Nanobody substitutions against a bacterial ParE-like toxin domain

A single glutamate, set on a strand among leucine, histidine and tyrosine side chains, was the only acidic residue of the site studied here. The target was a bacterial ParE-like toxin domain-containing protein, possibly just one domain of it, and the binder was a 123-residue nanobody. Every structure and binding effect described here was predicted by computation, and none was measured.

Target sequence: MKSSVTKTFRKRLSELPKSIQEQAVKAYALWKKDPYHPSLQFKRVSQRQPIYSARVTISYRVLGLLESNHIYWYWIGTHDEYDELLKRM

Starting nanobody: QVQLVESGGGLAQAGGSLRLSCAASGRTSNIEGMAWFRQPPGKEREFVAAGNTDDDSTYYADSVKGRFTISRDNAKNTVYLQMNSLKPEDTAVYYCAALEVDPADPFGPRRYWGQGTQVTVSS

Computed backbone of the complex, before any changes:
């Protein structure tokens, strides 16, 4: 499965603490090797669109849009932000 | 609110070249990136290449690396796909796609697709 990151994702990631940036790199490397590794919790989170979430750390989540075996990583935020977004769905 | 129009498809011989264009119009300020997909005859649509709107990041499917190049002209809101060393396996309808993301609604990304342009490569 191939992927790309969006401009907004890259900018947001660069604004996070360095430790989170490093863990995102590790999570991405793991995802490329084994996207269904249990620590990633890679799963579909929307019925309307093929939106997937994955875990970077206990405190950070990412969202991606899957299209034709390719995923756009377009959002990164805290677990609290993510949980609030899910409740509004 | 974004319209995509592909052009530049047609017939090519194996080993030849074609250049596809995709012009975006409408409200393009929230476009995160543009990409090319293709649908070969009797197969599912597959990813070809992607590029961001404001940096040099590019991404390619393994089957086209080294042969295809995505580029853009931001002044024209146009993305290009230069296809070199064409093979019969590259025969497909090529679709331009754009991703719009509203920061206030991350569960509502919008995708826009063009109508497609046919590329046929004969041996």
């Amino acid at each position: 499965m191939k992927s790309s990151v969006t401009k907004t994702f890259r900018k947001r990631l660069s604004e996070l603490p360095k430790s989170i940036q490093e863990q995102a790199v590790k999570a991405y490397a793991l995802w490329k090797k084994d996207p269904y590794h249990p620590s990633l919790q890679f799963k579909r989170v929307s019925q309307r669109q093929p939106i997937y979430s994955a875990r970077v750390t206990i405190s950070y989540r990412v969202l991606g849009l899957l299209e034709s075996n390719h995923i756009y990583w377009y959002w990164i935020g805290t677990h609290d932000e993510y949980d609030e977004l899910l409740k509004r769905m | 609110q974004v319209q995509l129009v592909e052009s530049g498809g047609g017939l090519a011989q194996a080993g030849g070249s074609l250049r596809l264009s995709c012009a975006a119009s409408g409200r393009t300020s929230n476009i995160e990136g543009m990409a090319w997909f293709r649908q070969p005859p009797g197969k599912e649509r597959e990813f070809v290449a992607a590029g961001n709107t404001d940096d040099d990041s590019t991404y390619y499917a393994d089957s086209v690396k080294g042969r295809f190049t995505i580029s853009r002209d931001n002044a024209k809101n146009t993305v290009y796909l230069q296809m070199n060393s064409l093979k019969p396996e590259d025969t497909a309808v090529y679709y331009c796609a754009a991703l719009e993301v509203d920061p206030a609604d991350p569960f509502g990304p919008r995708r826009y697709w063009g109508q497609g342009t046919q590329v046929t490569v004969s041996s």

Numbering runs sequentially along each chain and follows no antibody scheme. In the starting model, the binder's CDR1 and CDR2 met the target's N-terminal stretch, from Ser4 to Arg10. CDR3 lay across the target's strand residues Ile51, Leu65, Tyr72 and Tyr74 and reached the helix carrying Leu85. The glutamate, target Glu67, formed salt bridges with binder Arg45 and Arg111. Each round made substitutions in the working design, the best one so far, and was judged against it.

Round 1 modified the binder through P109Y, and its predicted affinity fell. Pro109, in CDR3, had rested against target Gln49, Ile51 and Tyr74 while its backbone hydrogen-bonded to Gln49. The variant could not be placed reliably, so its contacts were unknown. Tyrosine may have been too large, or the loop may have needed proline's rigidity.

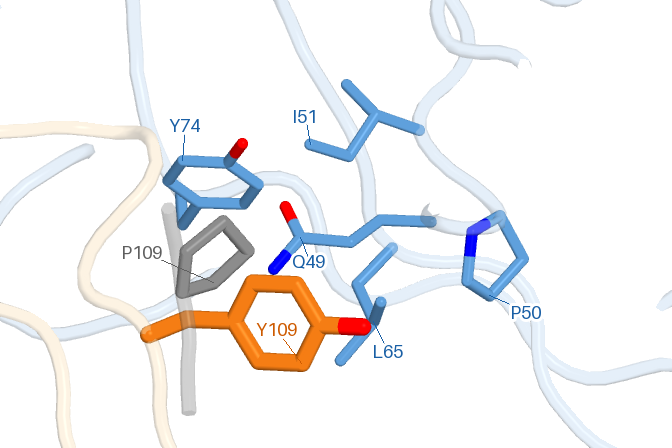
P109Y beside target Gln49, Ile51 and Tyr74, with the old side chain gray, the new one orange and the target's residues blue. Only one of the repeated predictions is pictured each time, with dashes for its possible hydrogen bonds; the text follows the consensus of the predictions, so the two can differ.

In round 2, the predicted affinity of E32T/P106V was severely compromised. Glu32, in CDR1, had hydrogen-bonded to target Thr8 and the backbone of Lys7 and Thr8. Pro106, in CDR3, had touched target Trp75 and Leu85 and made a backbone hydrogen bond to Tyr74. Two separate anchors changed at once and no dependable pose emerged, so neither substitution could be singled out.

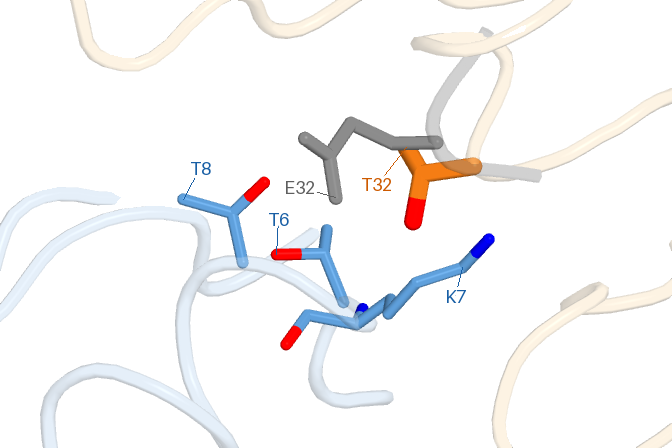
E32T with target Thr6, Lys7 and Thr8.

Against the working design, the E32T/P106W variant of round 3 was probably a much weaker binder. Its position on the target was again uncertain. A large aromatic at binder position 106 fared no better than valine, although the shared Thr32 could have contributed to both losses.

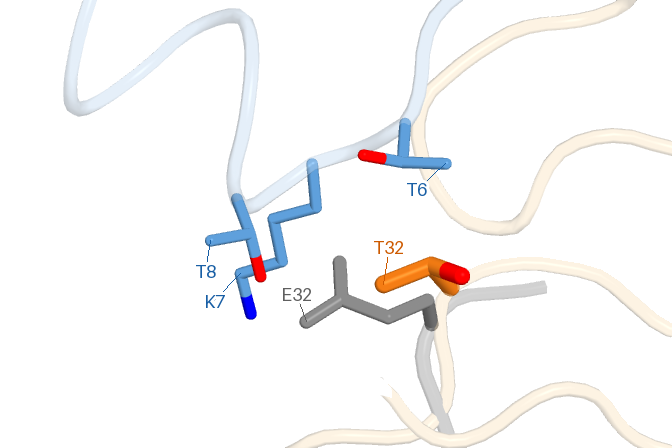
E32T next to target Thr6, Lys7 and Thr8.

When G108S/P109Y was modeled in round 4, the complex was destabilized. Gly108, in CDR3, had only grazed target Gln49. No trustworthy pose was found, and since P109Y alone had also lost ground, there was no sign that serine offset it.

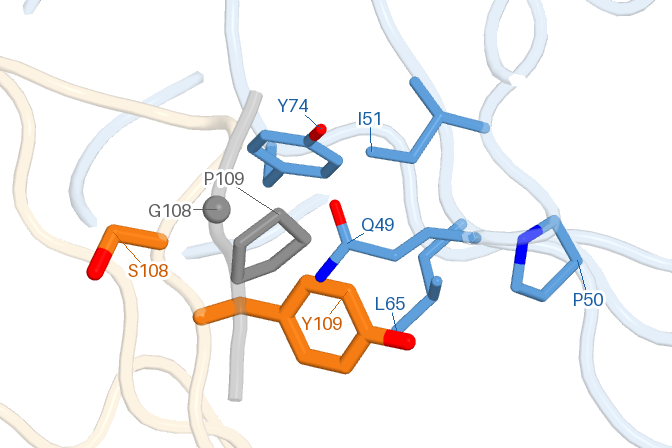
G108S/P109Y near target Gln49, Ile51 and Tyr74.

There was reason to expect that N52Y/P109N, in round 5, made binding far weaker. Asn52, in CDR2, had hydrogen-bonded to the backbone of target Val5, and the variant's own contacts could not be established. Polar asparagine would be an unlikely match for the Ile51 and Tyr74 surface that Pro109 had covered, but the bulky Tyr52 might equally have been responsible. The starting nanobody remained the working design.

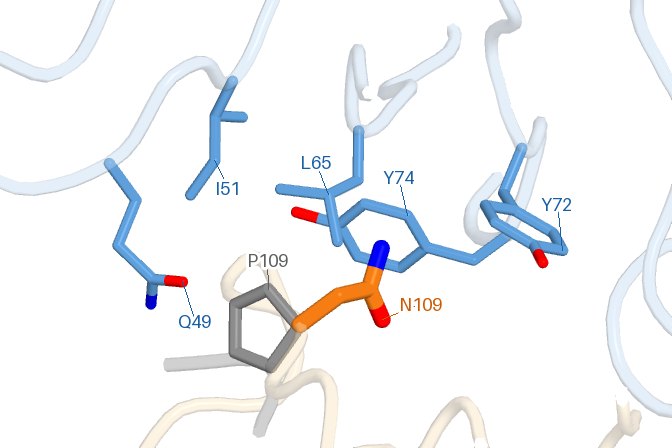
P109N, with the variant laid onto the earlier design's pose, near target Gln49, Ile51 and Tyr74.

Round 6 introduced E32N/G108K, and predicted affinity rose. Asn32 kept the hydrogen bond to target Thr8, lay against Thr6, Lys7 and Thr8, and paired backbone to backbone with Lys7. Lys108, like the glycine before it, only brushed Gln49. Nearby, binder Met34 gained a backbone hydrogen bond to target Tyr72, Ala50 met the same ring, and Leu99 reached Tyr74. The shorter, neutral residue at position 32 may have let CDR1 settle closer, though neither substitution was tested alone. Both were carried into the working design.

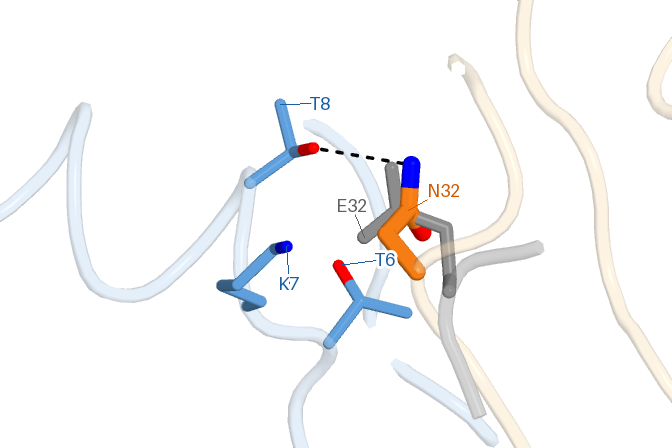
E32N against target Thr6, Lys7 and Thr8.

For R111W, in round 7, predicted affinity was compromised. Arg111, in CDR3, had formed a salt bridge with target Glu67, whereas tryptophan spread over Leu65, Glu67 and Tyr72. Binder Arg45 picked up a salt bridge to Glu67, but the Met34 bond to Tyr72 and the Leu99 contact with Tyr74 disappeared. The large indole may have won its extra contact by shifting the binder off those tyrosines.

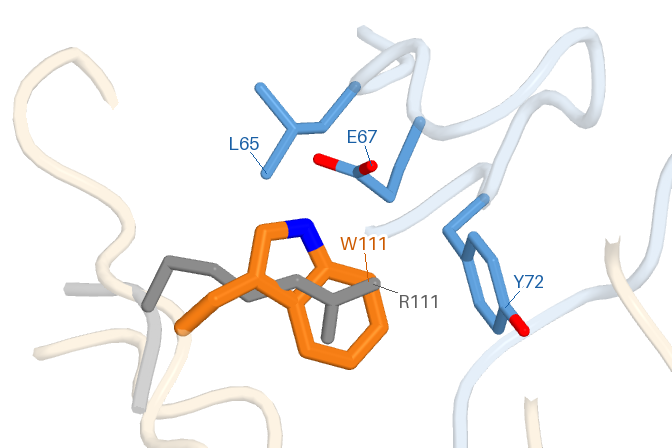
R111W among target Leu65, Glu67 and Tyr72.

The A104Q variant of round 8 was probably about as good a binder as the working design. Alanine and glutamine at this CDR3 position both just skimmed target Leu85 and Arg88, suggesting that the longer side chain found little to hold. A hydrogen bond from binder Ser57 to target Arg10 appeared without evident benefit, and the substitution was not kept.

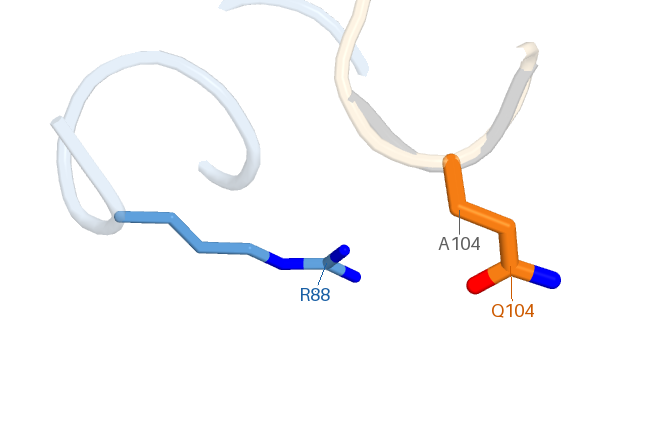
A104Q near target Arg88.

Modeling A50S/F107Y in round 9 gave a less stable complex. In CDR2, Ser50 traded alanine's contact with target Tyr72 for a hydrogen bond to Ser4. In CDR3, Phe107 had nestled among target Leu63, Tyr82, Leu85, Leu86 and Met89, while Tyr107 touched only Leu85, Arg88 and Met89. Binder Leu99 also left Tyr74. Each substitution put a hydroxyl into a largely nonpolar contact, a plausible cost that could not be divided between them.

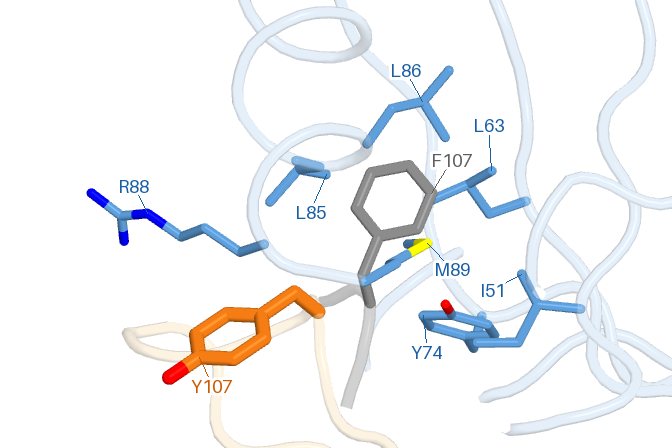
F107Y with target Leu63, Leu85, Leu86, Arg88 and Met89.

In round 10, G51L was expected to make binding weaker. Gly51, in CDR2, had lain just within reach of target Tyr72. Leucine made no lasting contact with the target, and binder Leu99 lost Tyr74. The added bulk may have disturbed the nanobody's own packing while offering the target nothing.

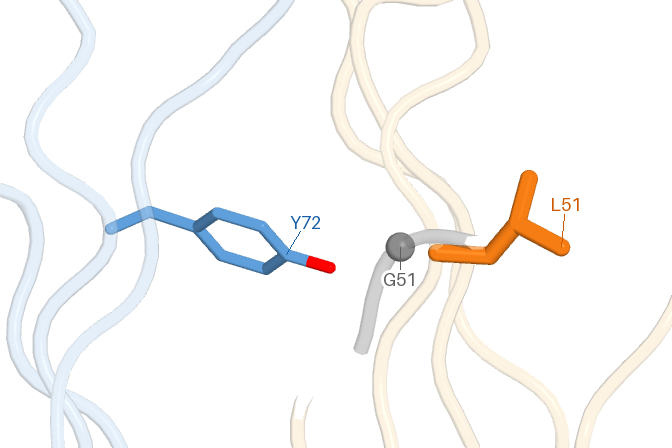
G51L near target Tyr72.

With G33P/R111W in round 11, the binder's predicted affinity dropped steeply. Pro33, in CDR1, pressed against target Thr6 and Tyr72, which glycine had hardly reached, and Trp111 again replaced a salt bridge with contacts to Leu65, Glu67 and Tyr72. Binder Asn32 lost its hydrogen bond to Thr8, and Met34 and Ala50 lost their hold on Tyr72. The drop exceeded that of R111W alone, so proline probably added a penalty, perhaps by constraining the backbone between Asn32 and Met34.

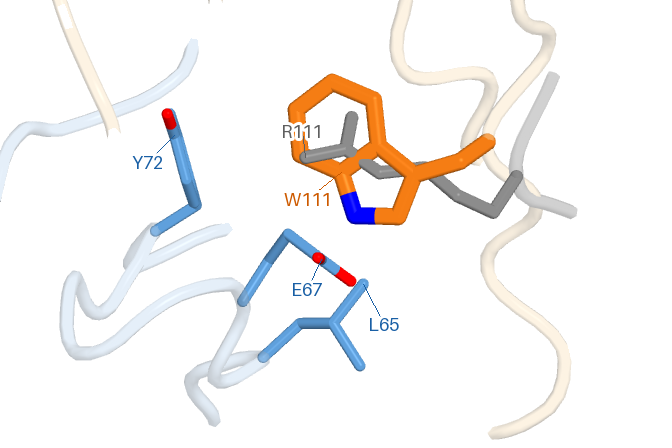
R111W beside target Leu65, Glu67 and Tyr72.

Round 12 tested R111Y, and predicted affinity improved. Tyrosine gave up arginine's salt bridge and lay against target Leu65 and Glu67, while binder Arg45 paired with Glu67. Binder Phe47 gained contact with target Lys2, and Tyr59 a hydrogen bond to Arg10, though Phe107 left Tyr82. Unlike tryptophan, tyrosine stopped short of Tyr72 and left the Met34 bond intact, so it seemed to cover Leu65 without crowding its neighbors. R111Y joined the working design.

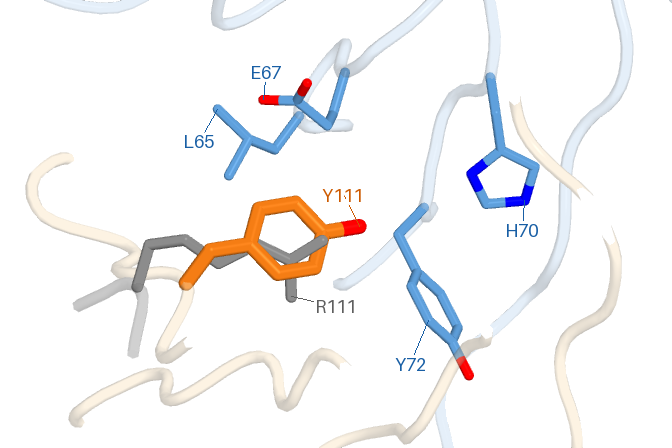
R111Y with target Leu65, Glu67, His70 and Tyr72.

Relative to that working design, the D105T/Y111W variant of round 13 was probably much the weaker binder. Neither aspartate nor threonine at CDR3 position 105 held a steady contact with the target. Trp111 once more extended to target Tyr72, which lost binder Met34 and Ala50 and met framework Phe37 and Phe47 instead. The resemblance to the earlier tryptophan variants pointed toward Trp111, although this pair did not isolate it.

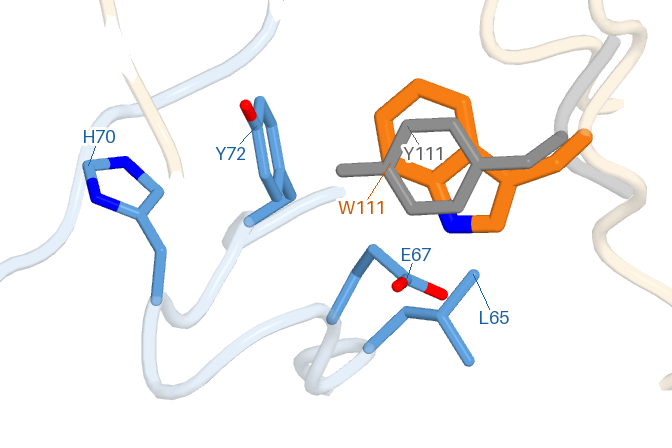
Y111W with target Leu65, Glu67, His70 and Tyr72.

When P106G was modeled in round 14, the complex was greatly destabilized. Proline's backbone hydrogen bond to target Tyr74 and its contact with Trp75 vanished, leaving glycine only faintly touching Leu85 and Arg88. Binder Val101 and Phe107 now met target Thr8, and the Met34 bond to Tyr72 was gone, suggesting a rearranged interface. Proline probably both supplied nonpolar surface and held CDR3 in shape.

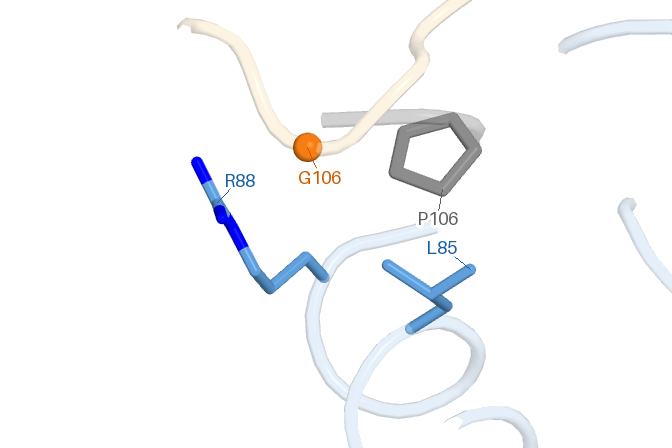
P106G, with the old binder laid onto the new pose, near target Leu85 and Arg88.

M34V/Y111E, in round 15, was expected to make binding neither stronger nor weaker. Val34 lacked methionine's backbone bond to target Tyr72, and binder Ala35 took up contact with that ring as Ala50 lost it. Glu111 still lay against Leu65 and Glu67, despite sharing the latter's negative charge. The contacts did not explain this tolerance, but it showed that neither the Met34 bond nor a ring at position 111 was indispensable in the model. The pair was not adopted.

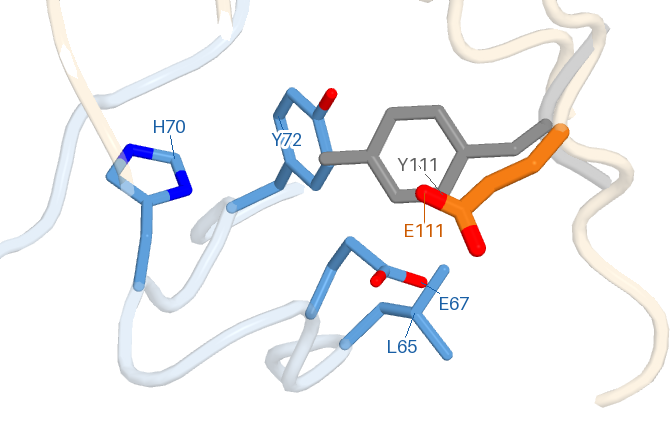
Y111E beside target Leu65, Glu67, His70 and Tyr72.

Round 16 altered CDR2 through D55M/Y59L, and predicted affinity held steady. Met55 lost aspartate's salt bridge to target Arg10 and found no other regular partner. Leu59 exchanged tyrosine's Ser4 contact and Arg10 hydrogen bond for contacts with Lys2 and Ser3. Binder Asp56 stepped in to pair with Arg10, which may have cushioned the losses. The working design stayed as it was.

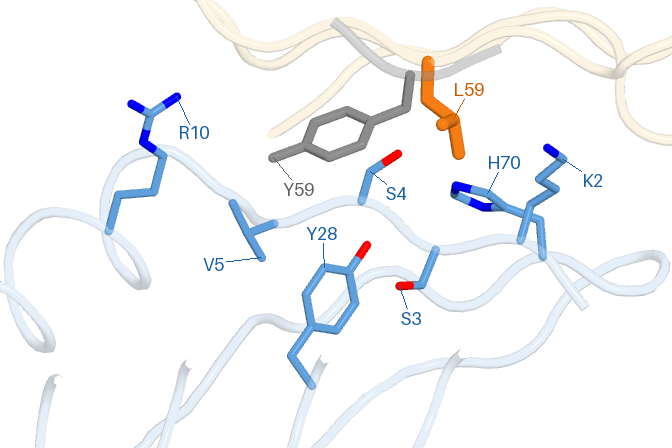
Y59L with target Lys2, Ser3, Ser4 and Arg10.

For N52Q/D105T, in round 17, predicted affinity improved. Asn52 had by then been resting on target Lys7, whereas Gln52 only lightly touched Lys7 and Tyr72. Position 105 still had no steady target contact. Binder Phe107 gained target Arg88 and left Val45, Leu63 and Leu86. These contacts did not account for the gain, which may have come from loop shape and could not be assigned to either substitution. Both were kept.

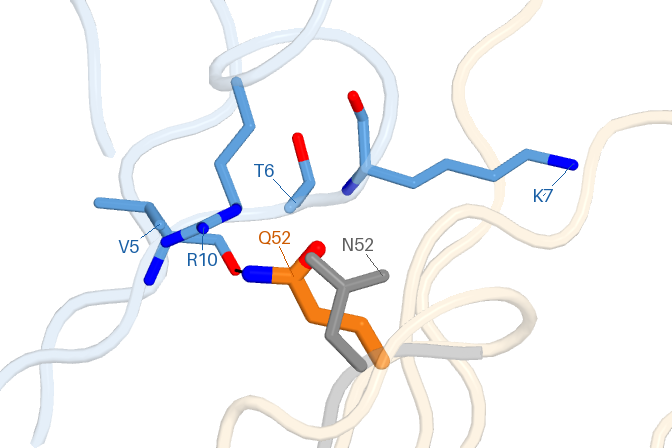
N52Q near target Val5, Thr6, Lys7 and Arg10.

That variant was the best overall. It carried E32N/N52Q/D105T/G108K/R111Y, had a confidently modeled interface, and was predicted to bind far better than the starting nanobody.

Final nanobody: QVQLVESGGGLAQAGGSLRLSCAASGRTSNINGMAWFRQPPGKEREFVAAGQTDDDSTYYADSVKGRFTISRDNAKNTVYLQMNSLKPEDTAVYYCAALEVDPATPFKPRYYWGQGTQVTVSS

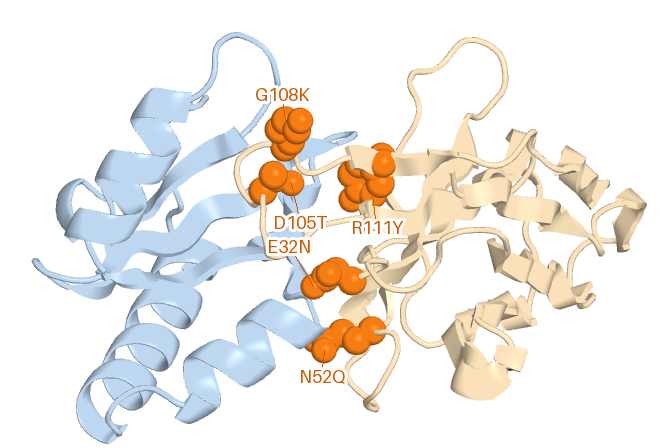
The whole final complex, with the target pale blue, the binder pale orange and the side chains that differ from the start as orange spheres.

The predictions favored a binder that fitted closely over the target's Tyr72 and Tyr74, using nonpolar Ala50, Leu99 and Val101, small residues at positions 33 and 51, and backbone hydrogen bonds. In CDR3 they favored Pro106 against Trp75 and Leu85, Pro109 against Ile51 and Tyr74, and Phe107 toward Arg88 and Met89. The target's Thr6 to Thr8 stretch was well served by a short polar Asn32, introduced together with Lys108. Glu67 did not require a positive partner at position 111, where tyrosine covering Leu65 did better than arginine. Position 104 and the pair at 55 and 59 tolerated the changes tried. The predictions disfavored replacing either proline, putting tryptophan at 111, filling the glycines at 33 or 51, and adding hydroxyls at 50 and 107 together.